The starting design was a 112-residue nanobody directed at a thioredoxin (thiol reductase) from Ligilactobacillus salivarius. It lay against a helical stretch near the target's C terminus, using its framework as well as CDR2 and CDR3. All structures and binding outcomes described here were computed, and none was measured.

Target sequence: MYNYFRNYQYKKRIKKCEKLKEISIHQFKDLLNNEKKEFVLLGRPNCIYCRKYLPKIISSLEKNNISAYYLNVEEIPVEEGKEMFDKIKIEWLPSLIWIRSKNKVEILNTYSSSSAISLWLKGTLQLK

Starting nanobody sequence: EVQLVESGGGLVQAGGSLRLSCVASGITLGTNGMAWYRQPPGNERDWVATIVGSETFYADSVKGRFTVSRDNAKNTLYLQMNSLEPEDTATYYCWDDSHDIWGQGTLVTVSS

Predicted structure:
């Protein structure tokens, strides 16, 4: 099935990328609560835009030698996810975020060009 | 040899406008990627806006109110800030990607 193959390719790209580390919802909440200044990619395999933009995002991370976490939002209970993403104002997937403080994140539009993603990553990382 | 100098900050009432300038020397601002960041008092530096080529990108908190642009003939990056709010109070910094250099910053204070 074509969607199964695309979901498999998406998951394989996540696991193969040394610059991405998959985390659980519990680990993500720990990052927020401890105000860890880190990049996090929010996505899911069954999202066509997540699959479309993942190669561009991975390329930008690898080219700039910058690491990020990955959170698969399909593994989050619906009510818990809705409450959390409403607080940090996540409205679309995929979302590339920078954790600023508890319940405050900076969001980059992942529909941006590769150049814009790279500049944001490089400039924002210096704030760590 | 490469330097970035911000100017145009100051005190302004809420609802007002300011235009910040960042003059570059030692580089030509053609298609170089540049950005504005800001540091509110007592807080960490935050991303504001990015320009690369003809494309511009904005943090959600400033989208629709701020415009980043550049004038290659004057070798200057601009940030037009409209509908200013007290939460926009910060020191504003320009950053050049190619040389990984920051300006010294310009203070913007928005009073209620």
């Amino acid at each position: 099935m074509y969607n199964y193959f695309r979901n498999y390719q998406y998951k394989k790209r996540i696991k193969k990328c040394e610059k991405l580390k998959e985390i659980s919802i519990h680990q993500f909440k720990d990052l927020l609560n401890n105000e860890k200044k880190e990049f996090v990619l929010l996505g899911r395999p069954n999202c066509i835009y997540c699959r479309k933009y993942l190669p561009k995002i991975i390329s930008s991370l690898e080219k700039n030698n910058i690491s990020a976490y990955y959170l698969n939002v399909e593994e989050i209970p619906v009510e818990e996810g809705k409450e959390m993403f409403d607080k940090i104002k996540i409205e679309w997937l995929p979302s590339l975020i920078w954790i600023r403080s508890k319940n405050k994140v900076e969001i980059l539009n992942t529909y941006s060009s590769s150049s814009a993603i790279s500049l944001w990553l490089k400039g924002t990382l210096q704030l760590k | 040899e490469v330097q970035l100098v911000e100017s145009g900050g100051g005190l302004v009432q809420a609802g007002g406008s300011l235009r910040l300038s960042c003059v570059a020397s030692g580089i030509t601002l053609g298609t170089n990627g540049m950005a504005w960041y800001r540091q509110p008092p007592g807080n960490e530096r935050d991303w504001v806006a990015t320009i690369v080529g003809s494309e511009t990108f904005y943090a959600d908190s400033v989208k629709g109110r701020f415009t980043v642009s550049r004038d290659n003939a004057k070798n200057t990056l601009y940030l037009q800030m409209n509908s200013l709010e007290p939460e926009d109070t910060a020191t504003y910094y320009c950053w050049d990607d190619s040389h990984d250099i920051w300006g010294q910053g310009t203070l913007v204070t928005v009073s209620s």

Residues are numbered sequentially along each chain, not by an antibody scheme. In the binder's framework, Y37 packed against target G123, T124 and L127 and hydrogen-bonded to T124, while W47 covered target E106, L108 and W120, and D46 formed a salt bridge with target R100. CDR2 met the target from S112 to L119, and CDR3 continued along the helix to Q126. Each variant was compared with the reference, meaning the best design so far, and every substitution was in the binder.

The first substitution, V52I, lengthened a CDR2 valine that rested against target S115. It was expected to weaken binding. No reliable pose emerged for the variant, so any reason is a guess, but an extra methylene may be hard to accommodate so close to the helix.

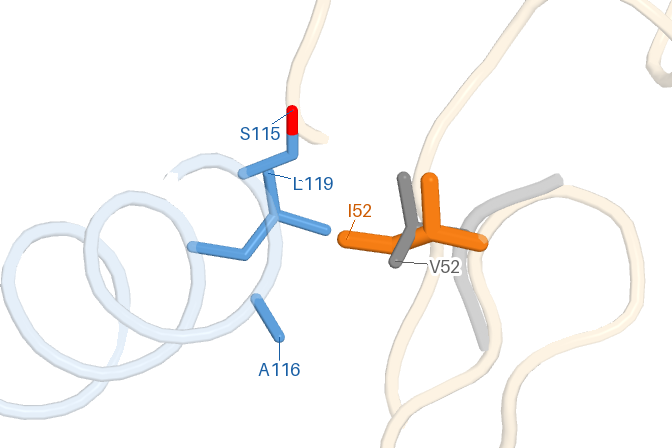
V52I beside target S115, A116 and L119, with the old side chain in gray, the new one in orange and target residues in blue. In every panel, a dashed line is a polar contact in that particular model; some don't hold up in repeat predictions, and the text doesn't count them.

D97Y replaced a CDR3 aspartate that lay against target L119 and formed a salt bridge with target K122. The prediction marked it as probably a much worse binder, and the complex could not be modelled with confidence. Tyrosine is bulky and uncharged, and the loss of a negative partner for the lysine was a likely cause.

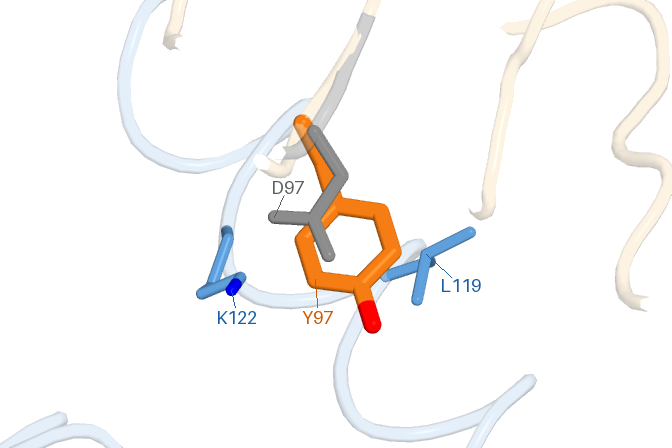
D97Y laid onto the earlier design's pose, near target L119 and K122.

Further along CDR3, D100N turned an aspartate that hydrogen-bonded to target Q126 into its amide. The variant's computed affinity was higher than that of the reference, and it became the new reference. Asparagine kept the hydrogen bond, which needs no charge because glutamine is neutral. The contacts did not reveal why it did better.

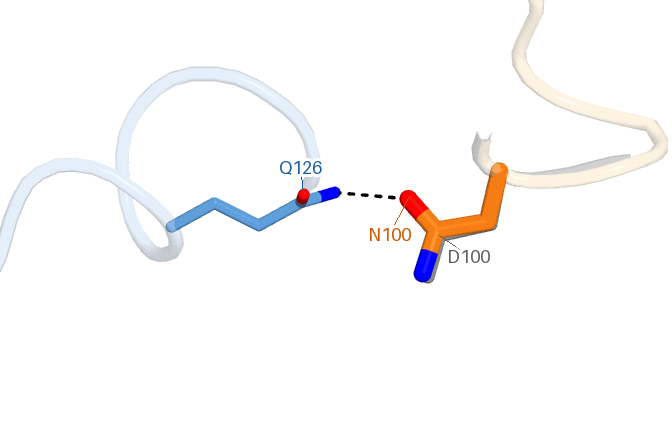
D100N next to target Q126.

S98K placed a lysine at a CDR3 position where serine had no persistent contact with the target. The computed verdict was improved binding, and K98 was carried forward alongside N100. The lysine made no lasting contact either, so any benefit was presumably indirect, perhaps through the charge or shape of this aspartate-rich loop.

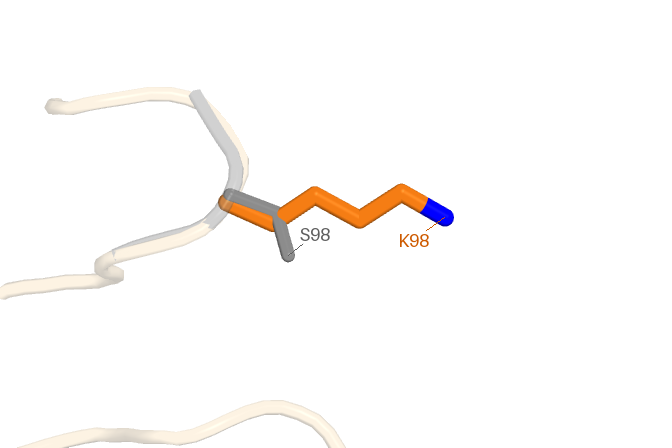
S98K, with no target residue close enough to be drawn.

The next variant combined G33Y, I51V and N100D. G33 in CDR1 and I51 in CDR2 each grazed target L119, while N100 hydrogen-bonded to target Q126. By prediction, this binder should hold the target far less avidly than the reference, and its placement was uncertain. A ring in place of glycine might have crowded the helix, and N100D undid an earlier gain, but the three effects could not be separated.

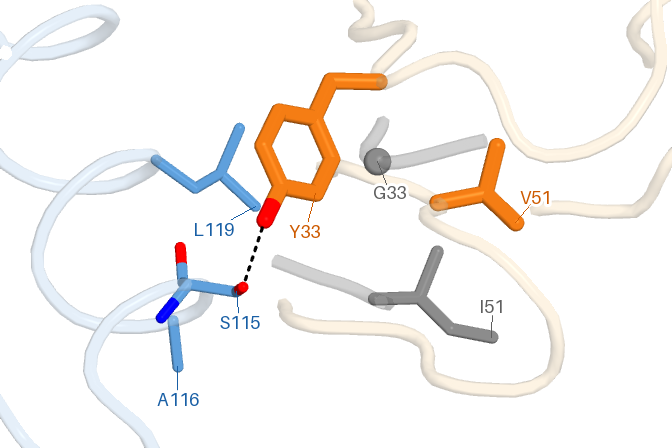
G33Y and I51V near target S115, A116 and L119.

N100H on its own exchanged the asparagine bonded to target Q126 for histidine. The model suggested that it greatly hindered recognition of the target. Histidine can also form hydrogen bonds, though with a different reach and geometry, and without a trustworthy pose the result remained unexplained.

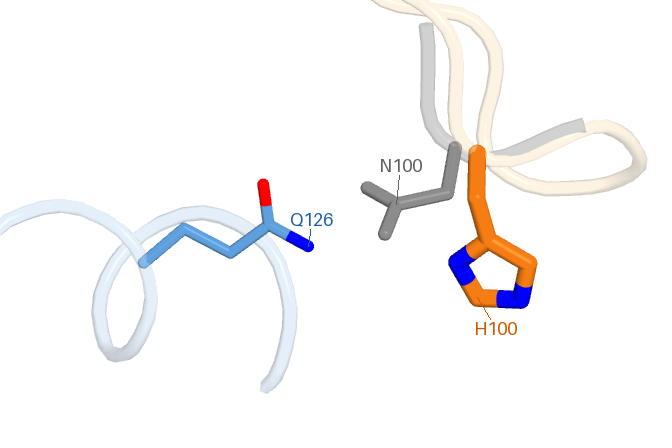
N100H next to target Q126.

N100H was then combined with two CDR2 substitutions, F57I and A59M. F57 had packed against target S112 and A116, A59 had brushed target E106, and N100 had its hydrogen bond to target Q126. The set was expected to improve binding, and all three substitutions entered the reference.

I57 kept the contact with A116, M59 had no stable partner, and H100 only skimmed target K122 and Q126. Elsewhere, binder E55 gained a hydrogen bond to the backbone of target S113, and binder W95 gained one to Q126, while binder W102 stopped packing against that glutamine. Trimming the phenyl ring may have let CDR2 settle more closely, although this variant alone could not assign the credit. The effect of histidine at position 100 evidently depended on the rest of the binder.

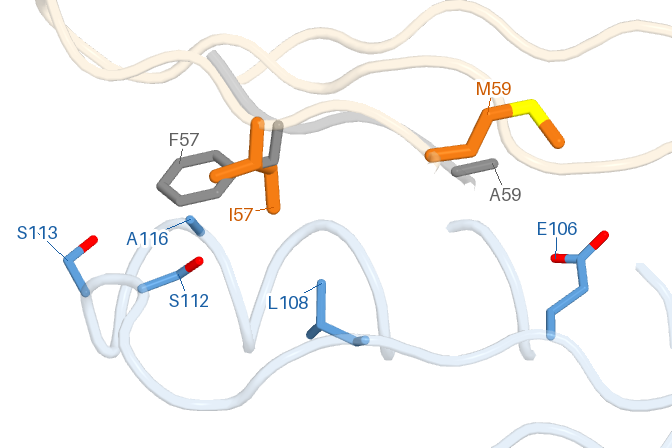
F57I and A59M near target E106, L108, S112, S113 and A116.

V52I was tried in this new background, where the valine touched both S115 and A116 of the target. The calculation labelled it as probably a worse binder. Isoleucine reached the same residues, and binder W95 picked up packing against target Q126. The contacts showed no obvious defect, but both results at position 52 were consistent with a space better fitted by valine.

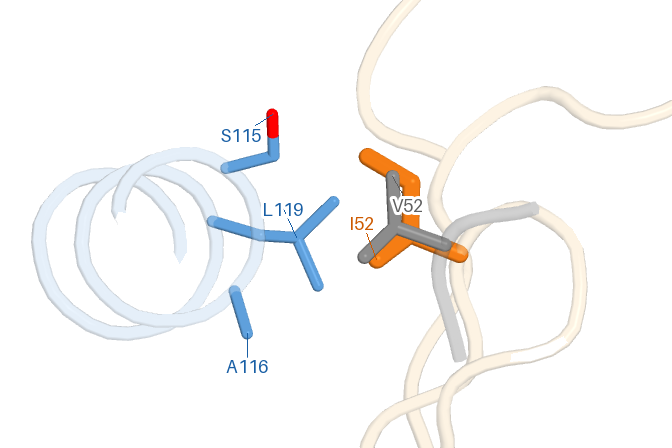
V52I against target S115, A116 and L119.

D97Y was also tested on this reference, whose aspartate packed against target L119 and K122 and retained the salt bridge. The variant's predicted affinity was far lower, and no dependable pose was found. The changes accumulated elsewhere had apparently not made the charge pair dispensable.

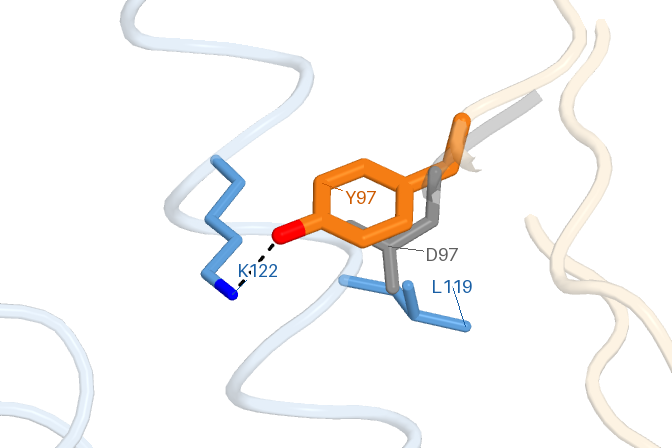
D97Y near target L119 and K122.

E55D shortened a CDR2 glutamate that packed against target S113 and hydrogen-bonded to both its side chain and its backbone. The modelled verdict was greatly reduced binding. Aspartate still bonded to the serine but lost the backbone hydrogen bond and the packing. Because the charge was unchanged, the likely explanation was reach: glutamate's extra methylene let it engage this target loop more fully.

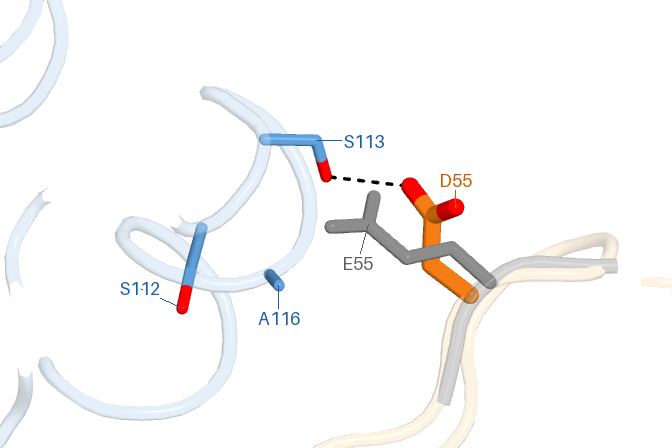
E55D beside target S112, S113 and A116.

D97P put proline in place of the aspartate that lay on target L119 and paired with target K122. According to the calculation, this binder should attach much less avidly than the reference. Proline touched L119 but no longer engaged K122, and binder W95 lost its packing on L119 while gaining some on target Q126. The missing salt bridge probably mattered, and proline's constrained backbone may have added to the cost.

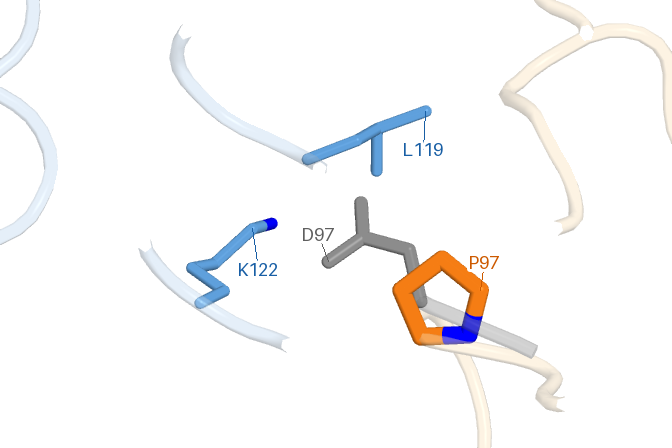
D97P near target L119 and K122.

M59A restored the original alanine in place of a methionine that had found no consistent contact. The model suggested that this enhanced recognition of the target, and the variant became the reference. Alanine lightly touched target E106, and a long, flexible side chain with no partner seemed to have offered nothing. The new reference differed from the earlier lone N100H variant only by F57I, which pointed to I57 as the change that made the histidine-bearing design work in the model.

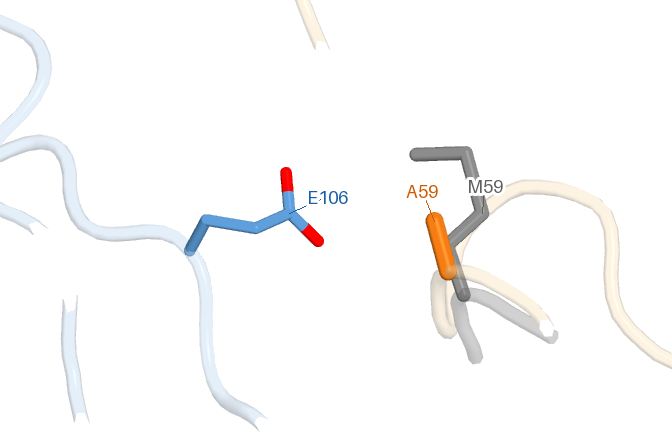
M59A near target E106.

I57N introduced a polar side chain where isoleucine packed against target A116. It was expected to leave binding about as it was, and the reference kept I57. Asparagine gave up the A116 contact and hydrogen-bonded to target S112. One interaction plausibly compensated for the other, at a position lying between a small nonpolar residue and a hydroxyl group.

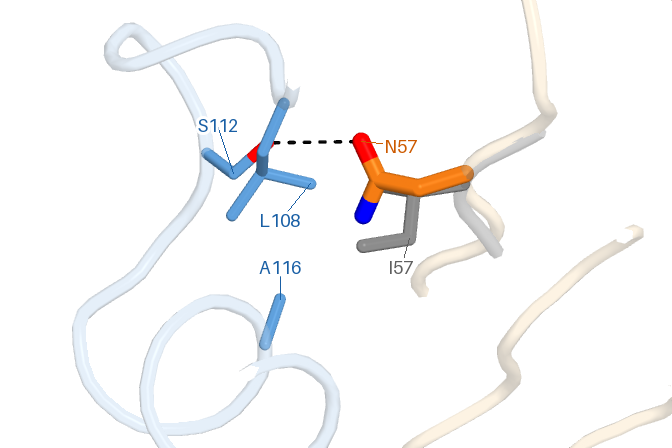
I57N near target L108, S112 and A116.

D97N converted the aspartate that contacted target L119 and formed the salt bridge with target K122 into its amide. It was assessed as probably a far worse binder, and its position on the target could not be established. Asparagine is almost the same size and shape as aspartate, so this was the clearest evidence that the negative charge itself mattered.

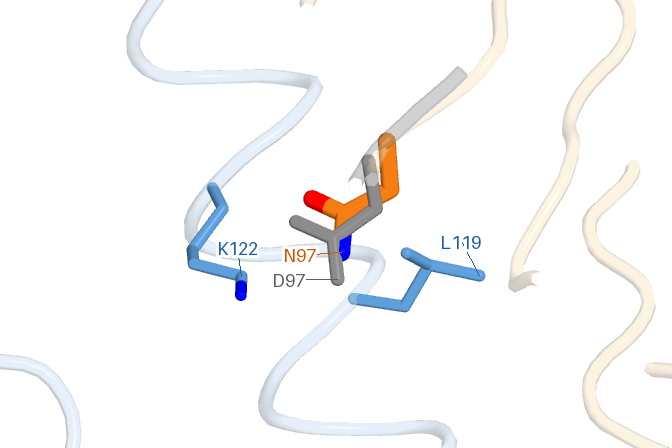
D97N beside target L119 and K122.

Another variant joined I51V, A59P and D97F. In the reference, I51 had no sustained target contact, A59 just reached target E106, and D97 engaged target L119 and K122. The variant's modelled affinity was lower than that of the reference.

V51 grazed L119, P59 still brushed E106, and F97 packed against L119 and target G123 with no salt bridge. Binder Y37 lost its hydrogen bonds and packing with target T124 and bonded to the G123 backbone instead. New nonpolar contact apparently did not repay these losses, though no single substitution could be blamed.

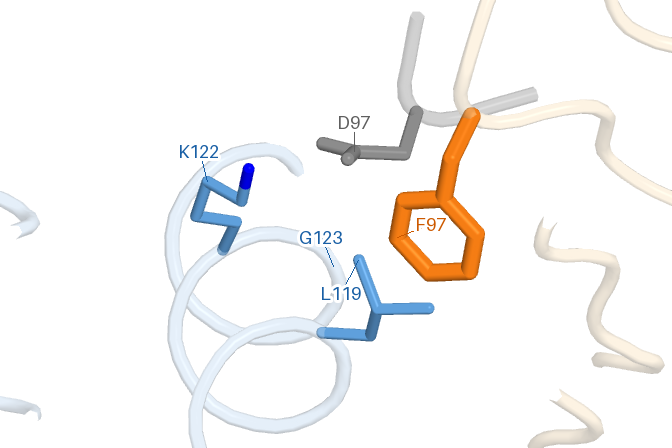
D97F near target L119, K122 and G123.

D97Y was next made alone in the reference with A59 restored, again replacing the aspartate that met target L119 and K122. The predicted verdict was sharply reduced binding. This time a pose was obtained, in which tyrosine packed against both residues and hydrogen-bonded to K122. Binder Y37 gained a bond to the backbone of target G123 but lost its packing and side-chain bond with target T124, and binder W102 came away from target L127. A neutral hydrogen bond seemed a poor replacement for the salt bridge, and the ring may have disturbed the framework contacts.

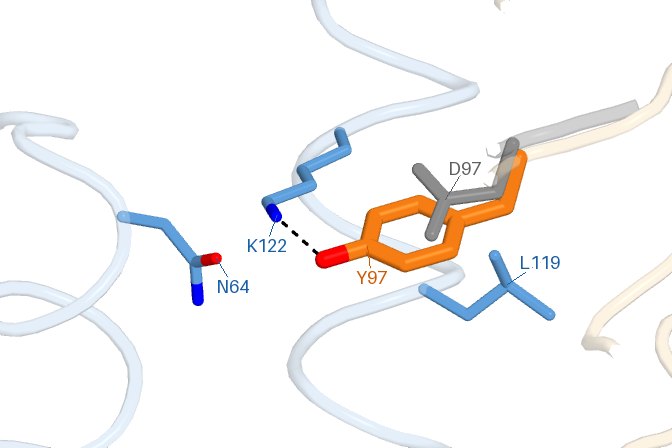
D97Y with target N64, L119 and K122.

S54G, D97Y and H100D were then made together. S54 in CDR2 had no regular target contact, D97 paired with target K122, and H100 lay at the edge of target Q126. In the prediction, this binder should bind far less avidly than the reference, and no convincing pose was found. D97Y had been damaging enough alone to account for this, leaving the effects of the other two unknown.

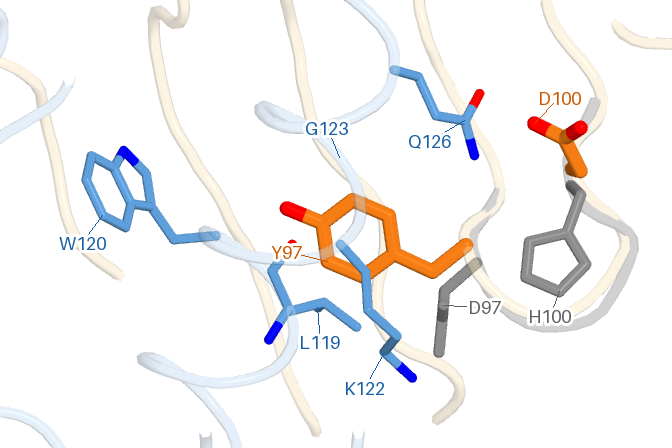
D97Y and H100D laid onto the earlier design's pose, near target L119, W120, K122, G123 and Q126.

I57N was likewise combined with D97Y and H100D, altering the residues that touched target A116, paired with target K122 and skimmed target Q126, respectively. The model suggested that the combination severely hindered recognition, and it gave no secure pose. Since I57N alone had been roughly neutral, the CDR3 changes were the likelier cause. An aspartate at position 100 apparently could not stand in for the one at 97.

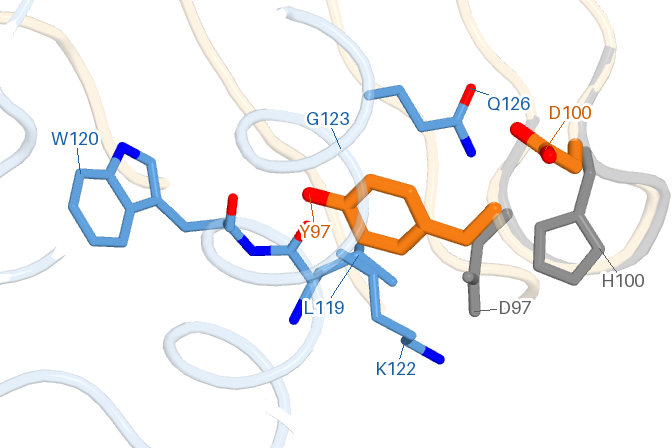
D97Y and H100D superimposed on the earlier design's pose, beside target L119, W120, K122, G123 and Q126.

The best design overall was the reference established by M59A. It differed from the start by F57I, S98K and D100H, had a confidently modelled interface, and was predicted to bind far better than the starting nanobody.

Final nanobody sequence: EVQLVESGGGLVQAGGSLRLSCVASGITLGTNGMAWYRQPPGNERDWVATIVGSETIYADSVKGRFTVSRDNAKNTLYLQMNSLEPEDTATYYCWDDKHHIWGQGTLVTVSS

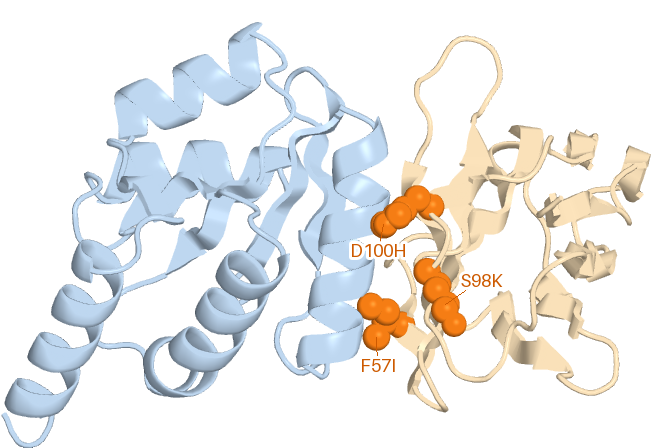
The whole final complex, with the target in pale blue, the binder in pale orange and the side chains that differ from the start as orange spheres.

For this target, the predictions favor a binder that covers the helix and places acidic side chains precisely beside it. In the final model, binder Y37, W47, W95 and W102 supplied aromatic packing, with R45 against target L127 and T50 against target L119, while binder E44 and D46 formed salt bridges with target K37 and R100. These positions were never varied, so the case for them rests on the modelled structure.

Among the binder positions tested, the predictions most strongly favor aspartate at 97 to pair with target K122, and glutamate at 55, long enough to reach the backbone of target S113. They prefer valine at 52, alanine at 59 and a medium-sized residue at 57, either isoleucine against target A116 or asparagine bonded to target S112. Lysine at 98 was favored without a clear contact, and histidine at 100 only once F57 had been replaced. The changes to avoid, on these predictions, are removing the charge at 97, shortening the acid at 55, enlarging the side chain at 52, and pairing H100 with F57.